# Shaping a nanobody against the FDX-ACB domain of phenylalanine–tRNA ligase

The target is the FDX-ACB domain of the phenylalanine–tRNA ligase beta subunit from Bacteroides fragilis.

Target sequence: SKFPAVKRDLALLLDKKVQFAEIEKIAYETEKKLLKEVSLFDVYEGKNLEAGKKSYAVSFLLQDESQTLNDKMIDKIMSKLVKNLEDKLGAKLR

Starting nanobody, numbered sequentially rather than by an antibody scheme: QLQLVESGGGLVQAGGSLRLSCTASGFTFWMGWFRQGPGKEREFVASILVSGRITNYADSVKGRFTISRDNAKNTLYLQMNSLKSEDTAVYYCAAVAGYVSSDYEEPSAYDYWGKGTRVTVSS

Predicted structure:
Amino acid sequence: SKFPAVKRDLALLLDKKVQFAEIEKIAYETEKKLLKEVSLFDVYEGKNLEAGKKSYAVSFLLQDESQTLNDKMIDKIMSKLVKNLEDKLGAKLR
Amino acid sequence: QLQLVESGGGLVQAGGSLRLSCTASGFTFWMGWFRQGPGKEREFVASILVSGRITNYADSVKGRFTISRDNAKNTLYLQMNSLKSEDTAVYYCAAVAGYVSSDYEEPSAYDYWGKGTRVTVSS
Repeated sequence: SKFPAVKRDLALLLDKKVQFAEIEKIAYETEKKLLKEVSLFDVYEGKNLEAGKKSYAVSFLLQDESQTLNDKMIDKIMSKLVKNLEDKLGAKLR
Repeated sequence: QLQLVESGGGLVQAGGSLRLSCTASGFTFWMGWFRQGPGKEREFVASILVSGRITNYADSVKGRFTISRDNAKNTLYLQMNSLKSEDTAVYYCAAVAGYVSSDYEEPSAYDYWGKGTRVTVSS
């Protein structure tokens, strides 16, 4: 592609039962065109989290084949992703 | 409100060592150290992911400084070895809770900041 991709990361606090595949499904359903990749790059389960919880570090690769994404467009996509992950999986941003 | 409190600054001779600490009042995703010398812009020193698995360093400190964290104590550390006079600065602890722009070397990526701790390296 002739337009740059943009990567954005989220730390998602989740019930330990939630699988990464559930996050992927929701993410791609939320943004079918501009979301190119969803990657899990860390899992944290330390004592400073609530019992039964874990933190997933998830990276989202965004790209538009027809233009360079600006901050407003990126922020809108990320807000939609966060809201759907919160609503459907009980995810929280910490 | 997440709060960050630095400690461990002081006067040290060139070639010496110093360890900085920063205690956070709660969970943090990325933490970092920045520094600001007299009349200079705040510059990136090092950053570390909550798991400790990913660390980044400014070229000027690679091999001399080590960032680490103890999540049981919500504490970030910076071990500074082989100190030089150009390391003289106020050192700031910074943190991000949940959303990151992926540019962890930029101060604008960090939502929370400590008041800083002064390090003076004498020649």

All structures and outcomes here come from a computational model that predicts and scores interfaces, and none is measured.

## Round 1: F27Y/S102Q

The binder substitutions F27Y/S102Q, in CDR1 and CDR3, leave the ranking essentially unchanged. Binder F27 lies against target Y44, L49 and R94. Tyrosine keeps those ring contacts and adds a hydrogen bond to target S55. Binder Q102 rests on target R8, giving up serine's hydrogen bond to the target K7 backbone, while binder Y99 loses its hold on R8. Gains and losses may cancel, and the starting design remains the running best.

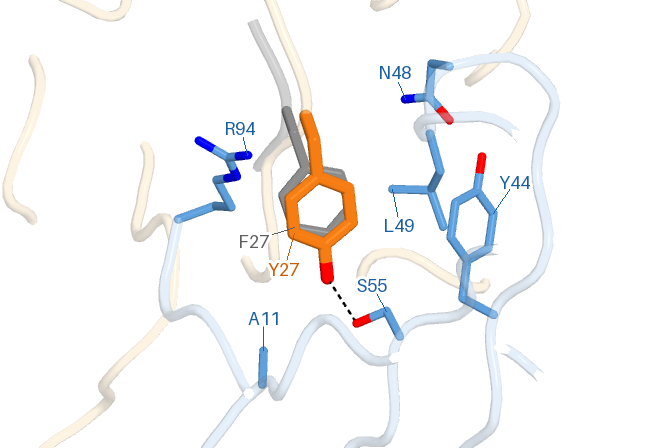
F27Y near target Y44, L49, S55 and R94, with the old side chain in gray, the new one in orange and target residues in blue. Only one of the repeated predictions is pictured each time, with dashes for its possible hydrogen bonds; the text follows the consensus of the predictions, so the two can differ.

## Round 2: L49I/Y99W

With L49I/Y99W, the design ranks slightly higher. At binder position 49, in CDR2, isoleucine covers target F41 and D42 as leucine does. In CDR3, binder Y99 touches target R8, L10 and M78. The larger tryptophan also reaches target D75, S79 and V82, and hydrogen bonds to D75 instead of R8. Elsewhere, binder G98 loses its backbone bond to target A11. This round cannot tell which substitution helps, and both enter the running best.

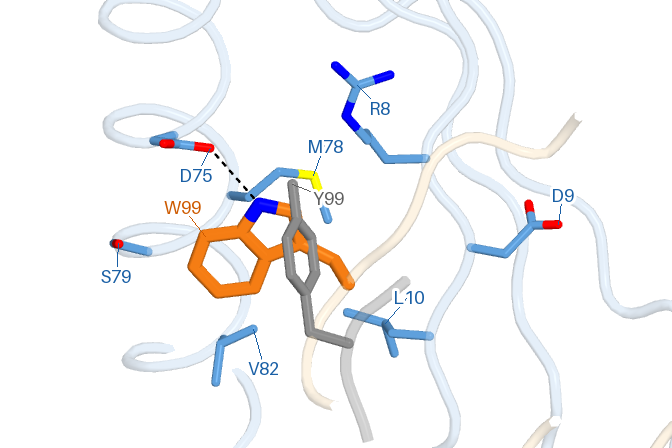
Y99W among target R8, L10, D75, M78, S79 and V82.

## Round 3: S102R

The predicted effect of S102R is negative. In the running best, binder S102 sits against target K7 and hydrogen bonds to target D9. The arginine variant cannot be placed reliably, so its contacts are unknown. A long, positive side chain is plausibly a poor neighbor for target K7 and R8, even with the acidic D9 close by. Serine stays.

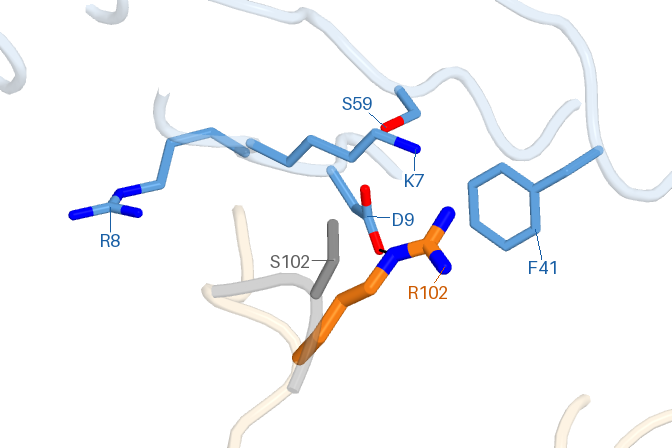
S102R beside target K7, R8 and D9.

## Round 4: S51H/W99K

S51H/W99K ranks far worse than the running best. Binder S51, in CDR2, hydrogen bonds to target D42 and touches target Y44, while binder W99 covers the hydrophobic target residues L10, M78 and V82. The model finds no dependable arrangement for the variant. Histidine may crowd the serine's site, and lysine may bring a charge onto a largely nonpolar patch, but the two effects are not separated here. Neither substitution is kept.

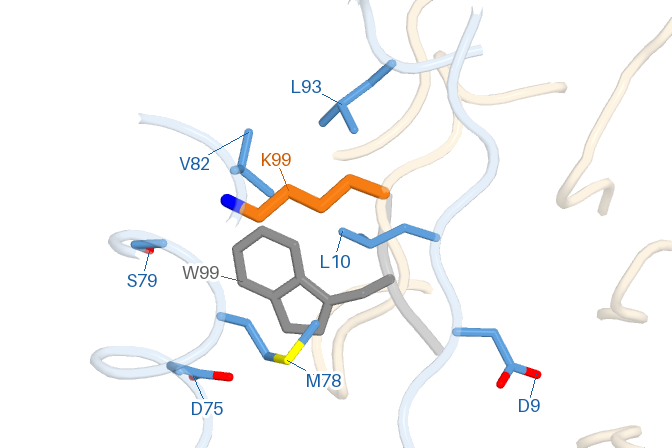
W99K with target L10, D75, M78 and V82.

## Round 5: I49L

Restoring leucine with I49L makes the modelled interaction weaker. Binder I49 touches both F41 and D42 on a target strand, whereas leucine now reaches only D42. Binder I54 also loses contact with target F41, although binder F29 gains it. The two isomers are similarly hydrophobic, so shape probably matters: branching next to the backbone may fit better beside the F41 ring. This suggests that L49I contributes to the gain in round 2, and I49 is retained.

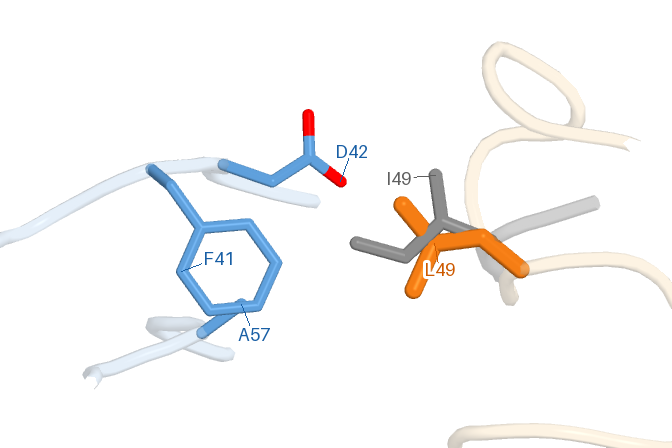
I49L next to target F41, D42 and A57.

## Round 6: F27S/F29M

The CDR1 pair F27S/F29M is inferior by the score. Binder F27 normally covers target Y44, L49 and R94, and binder F29 lies across target D9, L10, A11 and A57. Serine removes most of one side chain, and methionine replaces a rigid ring with a flexible chain. No trustworthy structure results, so lost aromatic packing is only a likely explanation, and neither substitution can be blamed alone. Both phenylalanines remain.

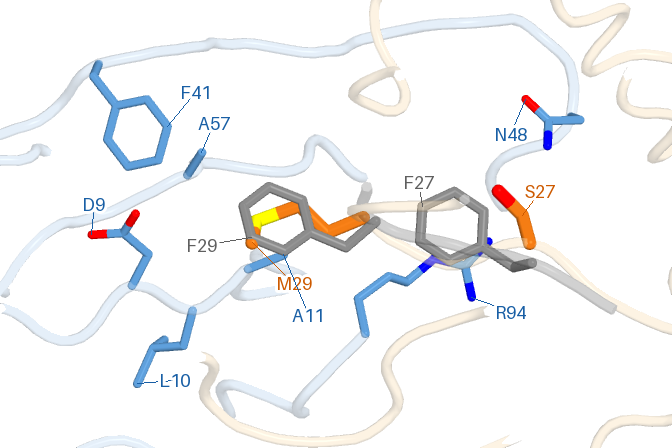
F27S/F29M with target D9, L10, A11, A57 and R94.

## Round 7: F29W/S102Y

F29W/S102Y probably ranks lower. Binder W29 meets the same target residues as phenylalanine, so its extra bulk finds no new partner. Binder Y102 leans on target R8, abandoning serine's contact with target K7 and its hydrogen bond to D9. Binder G98 gains backbone bonds to target A11 and R94, but binder W99 loses target R8 and D75. The larger rings may shift CDR3 at a net cost, and the running best is unchanged.

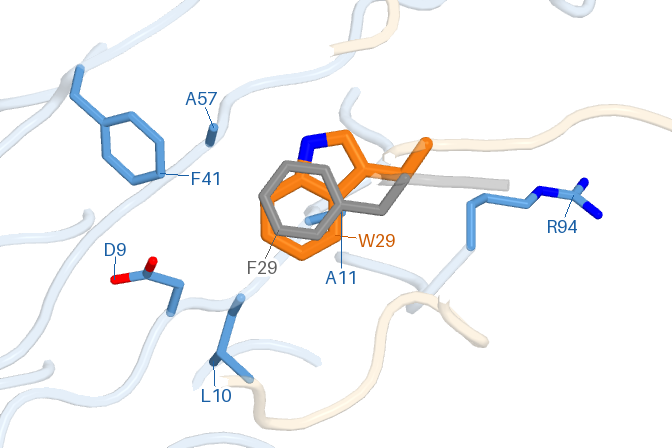
F29W over target D9, L10, A11 and A57.

## Round 8: R53L/W99H

R53L/W99H comes out about level with the running best. Binder R53 forms a salt bridge with target D42 and a hydrogen bond to the target V43 backbone, while leucine only grazes D42. Binder H99 gives up tryptophan's broad contact and merely brushes target D9, L10 and R94.

New backbone hydrogen bonds, from binder S51 to target D42 and from binder G98 to target R94, may compensate. Still, the contacts do not really explain why so much can be lost so cheaply. The pair is not adopted.

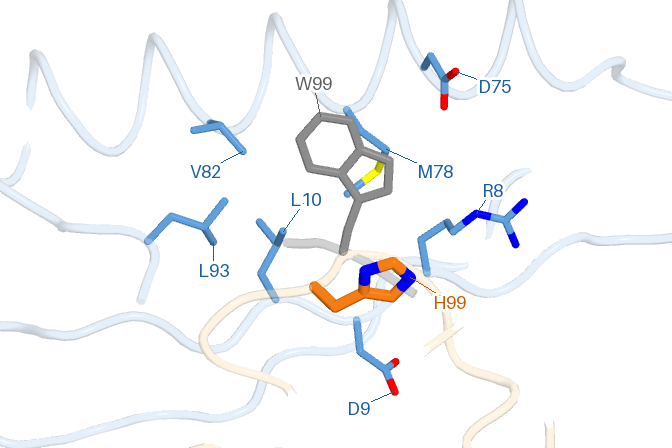
W99H among target D9, L10, D75, M78 and L93.

## Round 9: W99I

The predicted effect of W99I is roughly neutral. Binder I99 keeps target L10 and picks up target L93, but loses tryptophan's other partners, including the hydrogen bond to target D75. The backbone bonds gained by binder S51 and G98 in round 8 appear again. Since a smaller aliphatic residue does about as well, tryptophan's wide reach seems to bring little net benefit. W99 stays in the running best.

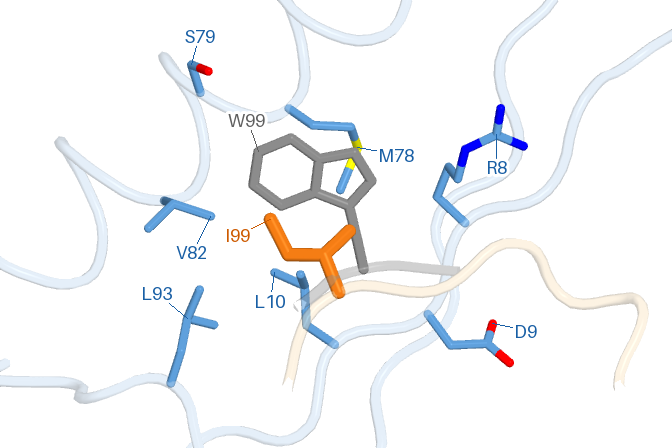
W99I with target L10, M78, V82 and L93.

## Round 10: V100S

V100S, in CDR3, ranks slightly better. Binder residue 100 pairs its backbone with that of D9 on a target strand, whichever side chain it carries. The only contact change is that binder W99 leaves target R8, which does not explain the gain. A small polar side chain may simply suit the charged surroundings of target R8 and D9 better than valine does. S100 is carried forward.

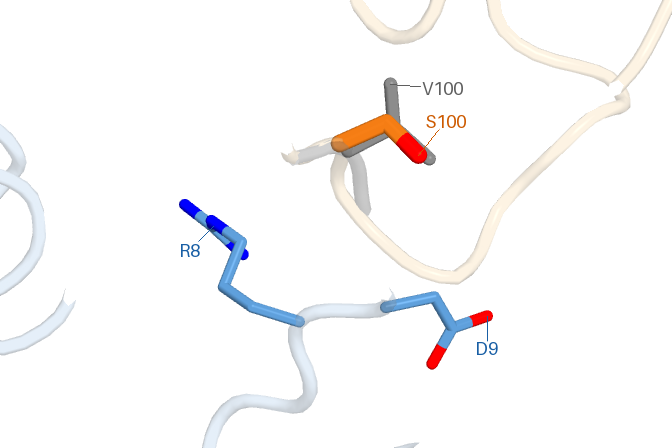
V100S beside target R8 and D9.

## Round 11: S51N/W99R

With S51N/W99R, the modelled interaction gets much weaker. The substitutions replace the binder serine that bonds to target D42 and the tryptophan that covers target L10 and M78, and the new complex is too uncertain to read contacts from. As in round 4, a larger residue at position 51 arrives with a positive charge at 99. Either could be responsible, and both are discarded.

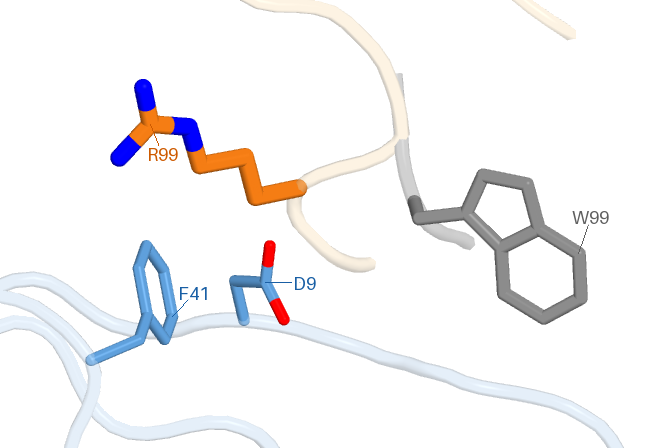
W99R near target D9 and F41, with the old binder laid onto the new pose.

## Round 12: S101N

S101N makes no appreciable difference to the ranking. Serine and asparagine at this CDR3 position both only skim target K7 and R8, which may be why the exchange matters little. Binder F27 gains contact with target N48 and binder W99 regains target R8, without evident benefit. The running best keeps S101.

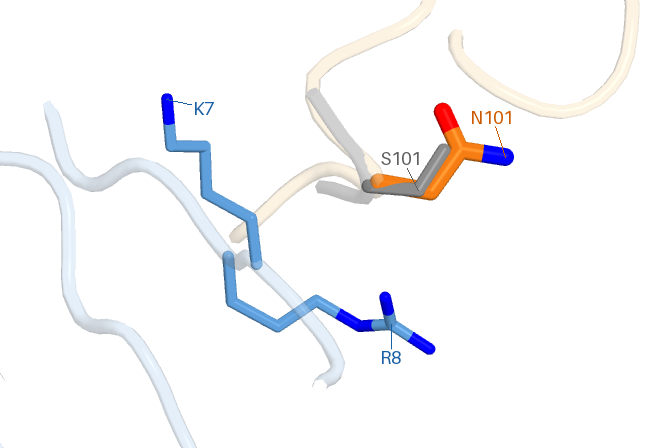
S101N alongside target K7 and R8.

## Round 13: S51H

On its own, S51H ranks far lower. Binder S51 fits against target Y44 while hydrogen bonding to target D42, and with histidine there the model cannot settle on a placement. The likely reading is that this site has room for a hydroxyl but not for an imidazole ring. S51H could therefore account for round 4 by itself, leaving the effect of W99K unknown. Serine is retained.

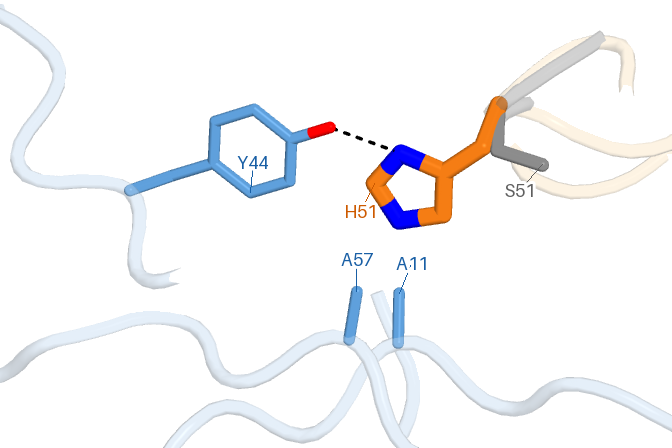
S51H near target A11, Y44 and A57, with the old binder laid onto the new pose.

## Round 14: W99Y

W99Y, a return to the starting residue, is far superior by the score. Binder Y99 keeps target L10 and M78 and a hydrogen bond to target D75. It gives up target S79 and V82 but touches target R8, as binder S101 now does too. Tyrosine seems well proportioned to span the target's strand and helix, with its ring on nonpolar side chains and its hydroxyl toward the acid.

In the starting design, Y99 bonds to target R8 instead, so I49 and S100 may influence how it sits. The result also suggests that the gain in round 2 comes despite the tryptophan. Y99 joins the running best.

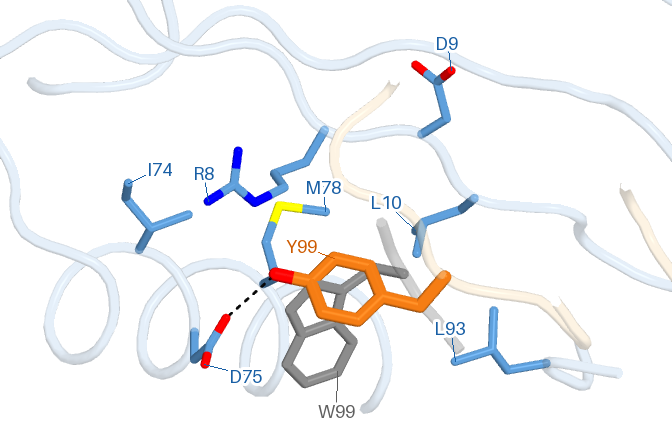
W99Y among target R8, L10, D75 and M78.

## Round 15: A97I/S101N

The CDR3 pair A97I/S101N strengthens the modelled interaction. Binder A97 hardly reaches target A11 and R94, whereas isoleucine rests against R94, probably along the nonpolar part of that loop residue. Binder N101 touches target R8, as serine does.

The new contact and the neutral result of round 12 point toward I97. However, that round has tryptophan at position 99, and A97I is not tested alone, so the credit remains with the pair. Both are carried forward.

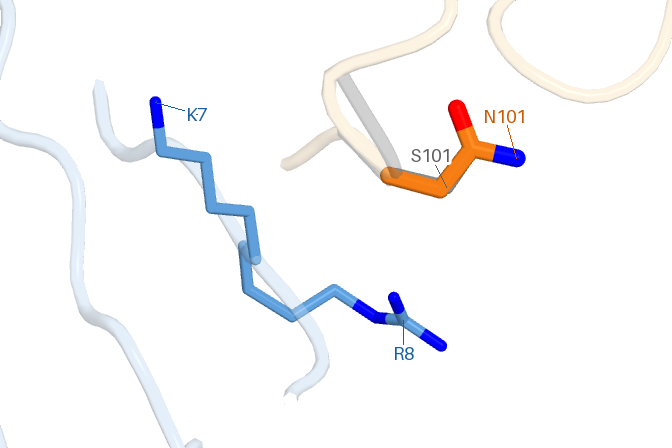
S101N with target K7 and R8.

## Round 16: F29V

F29V has a large negative predicted effect. Binder F29 lies over target A11 and A57, strand residues whose tiny side chains leave room for a ring. The valine variant yields no reliable complex, but valine is presumably too short to fill that space. Methionine and tryptophan, each tried alongside another substitution, give no sign of improving on phenylalanine either. F29 stays.

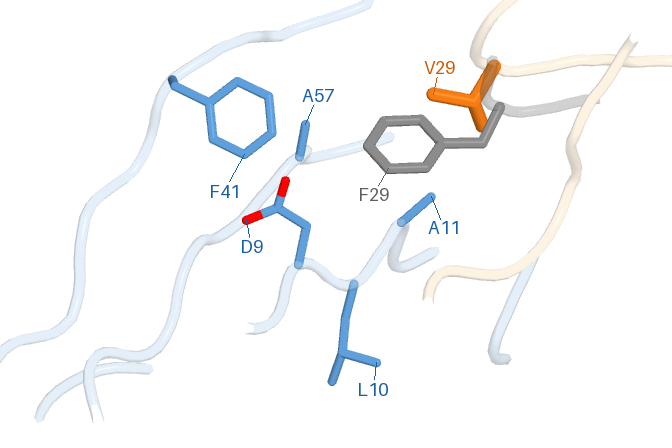
F29V over target A11, F41 and A57.

## Round 17: S100V/N101S

The double reversion S100V/N101S ranks worse. Binder V100 keeps the backbone pairing with target D9, and binder S101 still touches target R8, even adding a backbone hydrogen bond. The losses fall on their neighbors: binder Y99 no longer bonds to target D75, and binder S102 loses target K7 and D9. Positions 100 and 101 may thus act by setting how the loop presents its other side chains. The running best keeps S100 and N101.

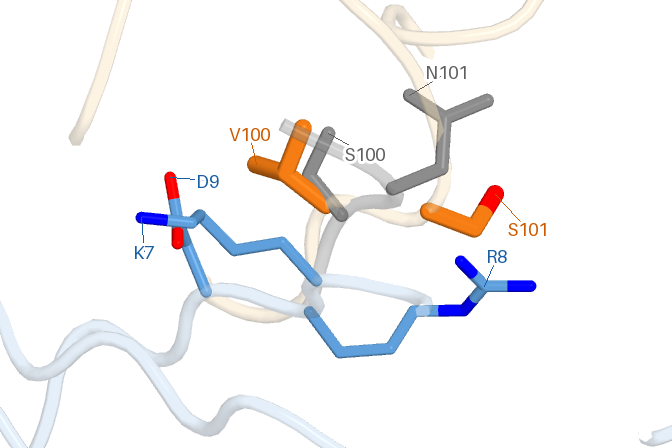
S100V/N101S along target K7, R8 and D9.

## Round 18: G98L/N101S

G98L/N101S is far inferior by the score. Binder L98 preserves glycine's backbone bond to target A11 and adds contact with target L93, while binder S101 makes only a glancing approach to target R8. Binder R53 moves its hydrogen bond from the backbone of target V43 to that of F41.

These changes do not account for so large a drop. Glycine may permit a close approach or backbone shape that leucine strains, but N101S is part of the change too. Neither is kept.

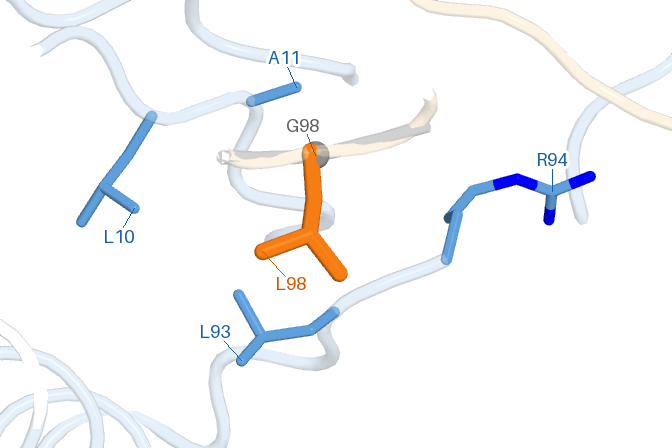
G98L beside target L10, A11, L93 and R94.

## The overall best design

The design from round 15 is the overall best. It differs from the start by L49I/A97I/V100S/S101N, ranks far higher, and has a confidently predicted interface.

Final sequence: QLQLVESGGGLVQAGGSLRLSCTASGFTFWMGWFRQGPGKEREFVASIIVSGRITNYADSVKGRFTISRDNAKNTLYLQMNSLKSEDTAVYYCAAVIGYSNSDYEEPSAYDYWGKGTRVTVSS

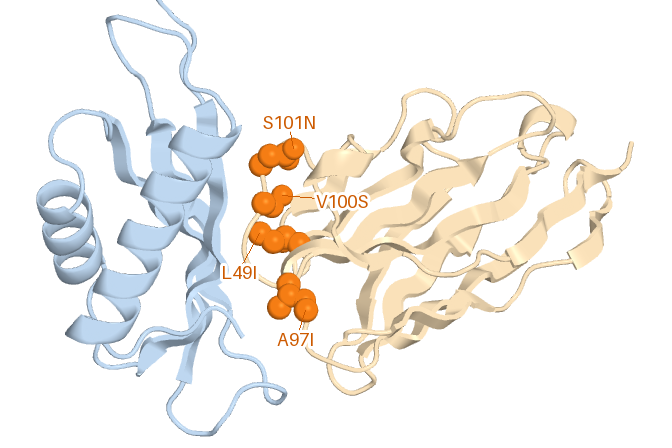
The final complex, with the target in pale blue, the binder in pale orange and the side chains of L49I/A97I/V100S/S101N as orange spheres.

## What this target wants from a binder

Along the target strand from K7 to A11, the predictions favor a CDR3 that pairs backbone to backbone, through binder G98 and S100, and carries modest polar side chains at positions 100 to 102. Binder S102 and Y104 both hydrogen bond to target D9. At binder position 99, tyrosine is preferred, covering target R8, L10 and M78 and bonding to D75. Binder I97, against target R94, is favored together with N101.

On the neighboring surface, the predictions favor an aromatic ring at binder position 27, against target Y44, L49 and R94, and phenylalanine at 29, over target A11 and A57. Target F41, D42 and Y44 are best met by binder isoleucine at 49 and a small serine at 51. The salt bridge from binder R53 to target D42 is present but may be dispensable.

The clearest binder substitutions to avoid are histidine at 51, valine at 29, arginine at 102, tryptophan at 99 and leucine at 49. A positive charge at 99 and leucine at 98 are suspect, though seen only in combination. Throughout, the predictions favor a side chain that fits its site over one that merely touches more of the target.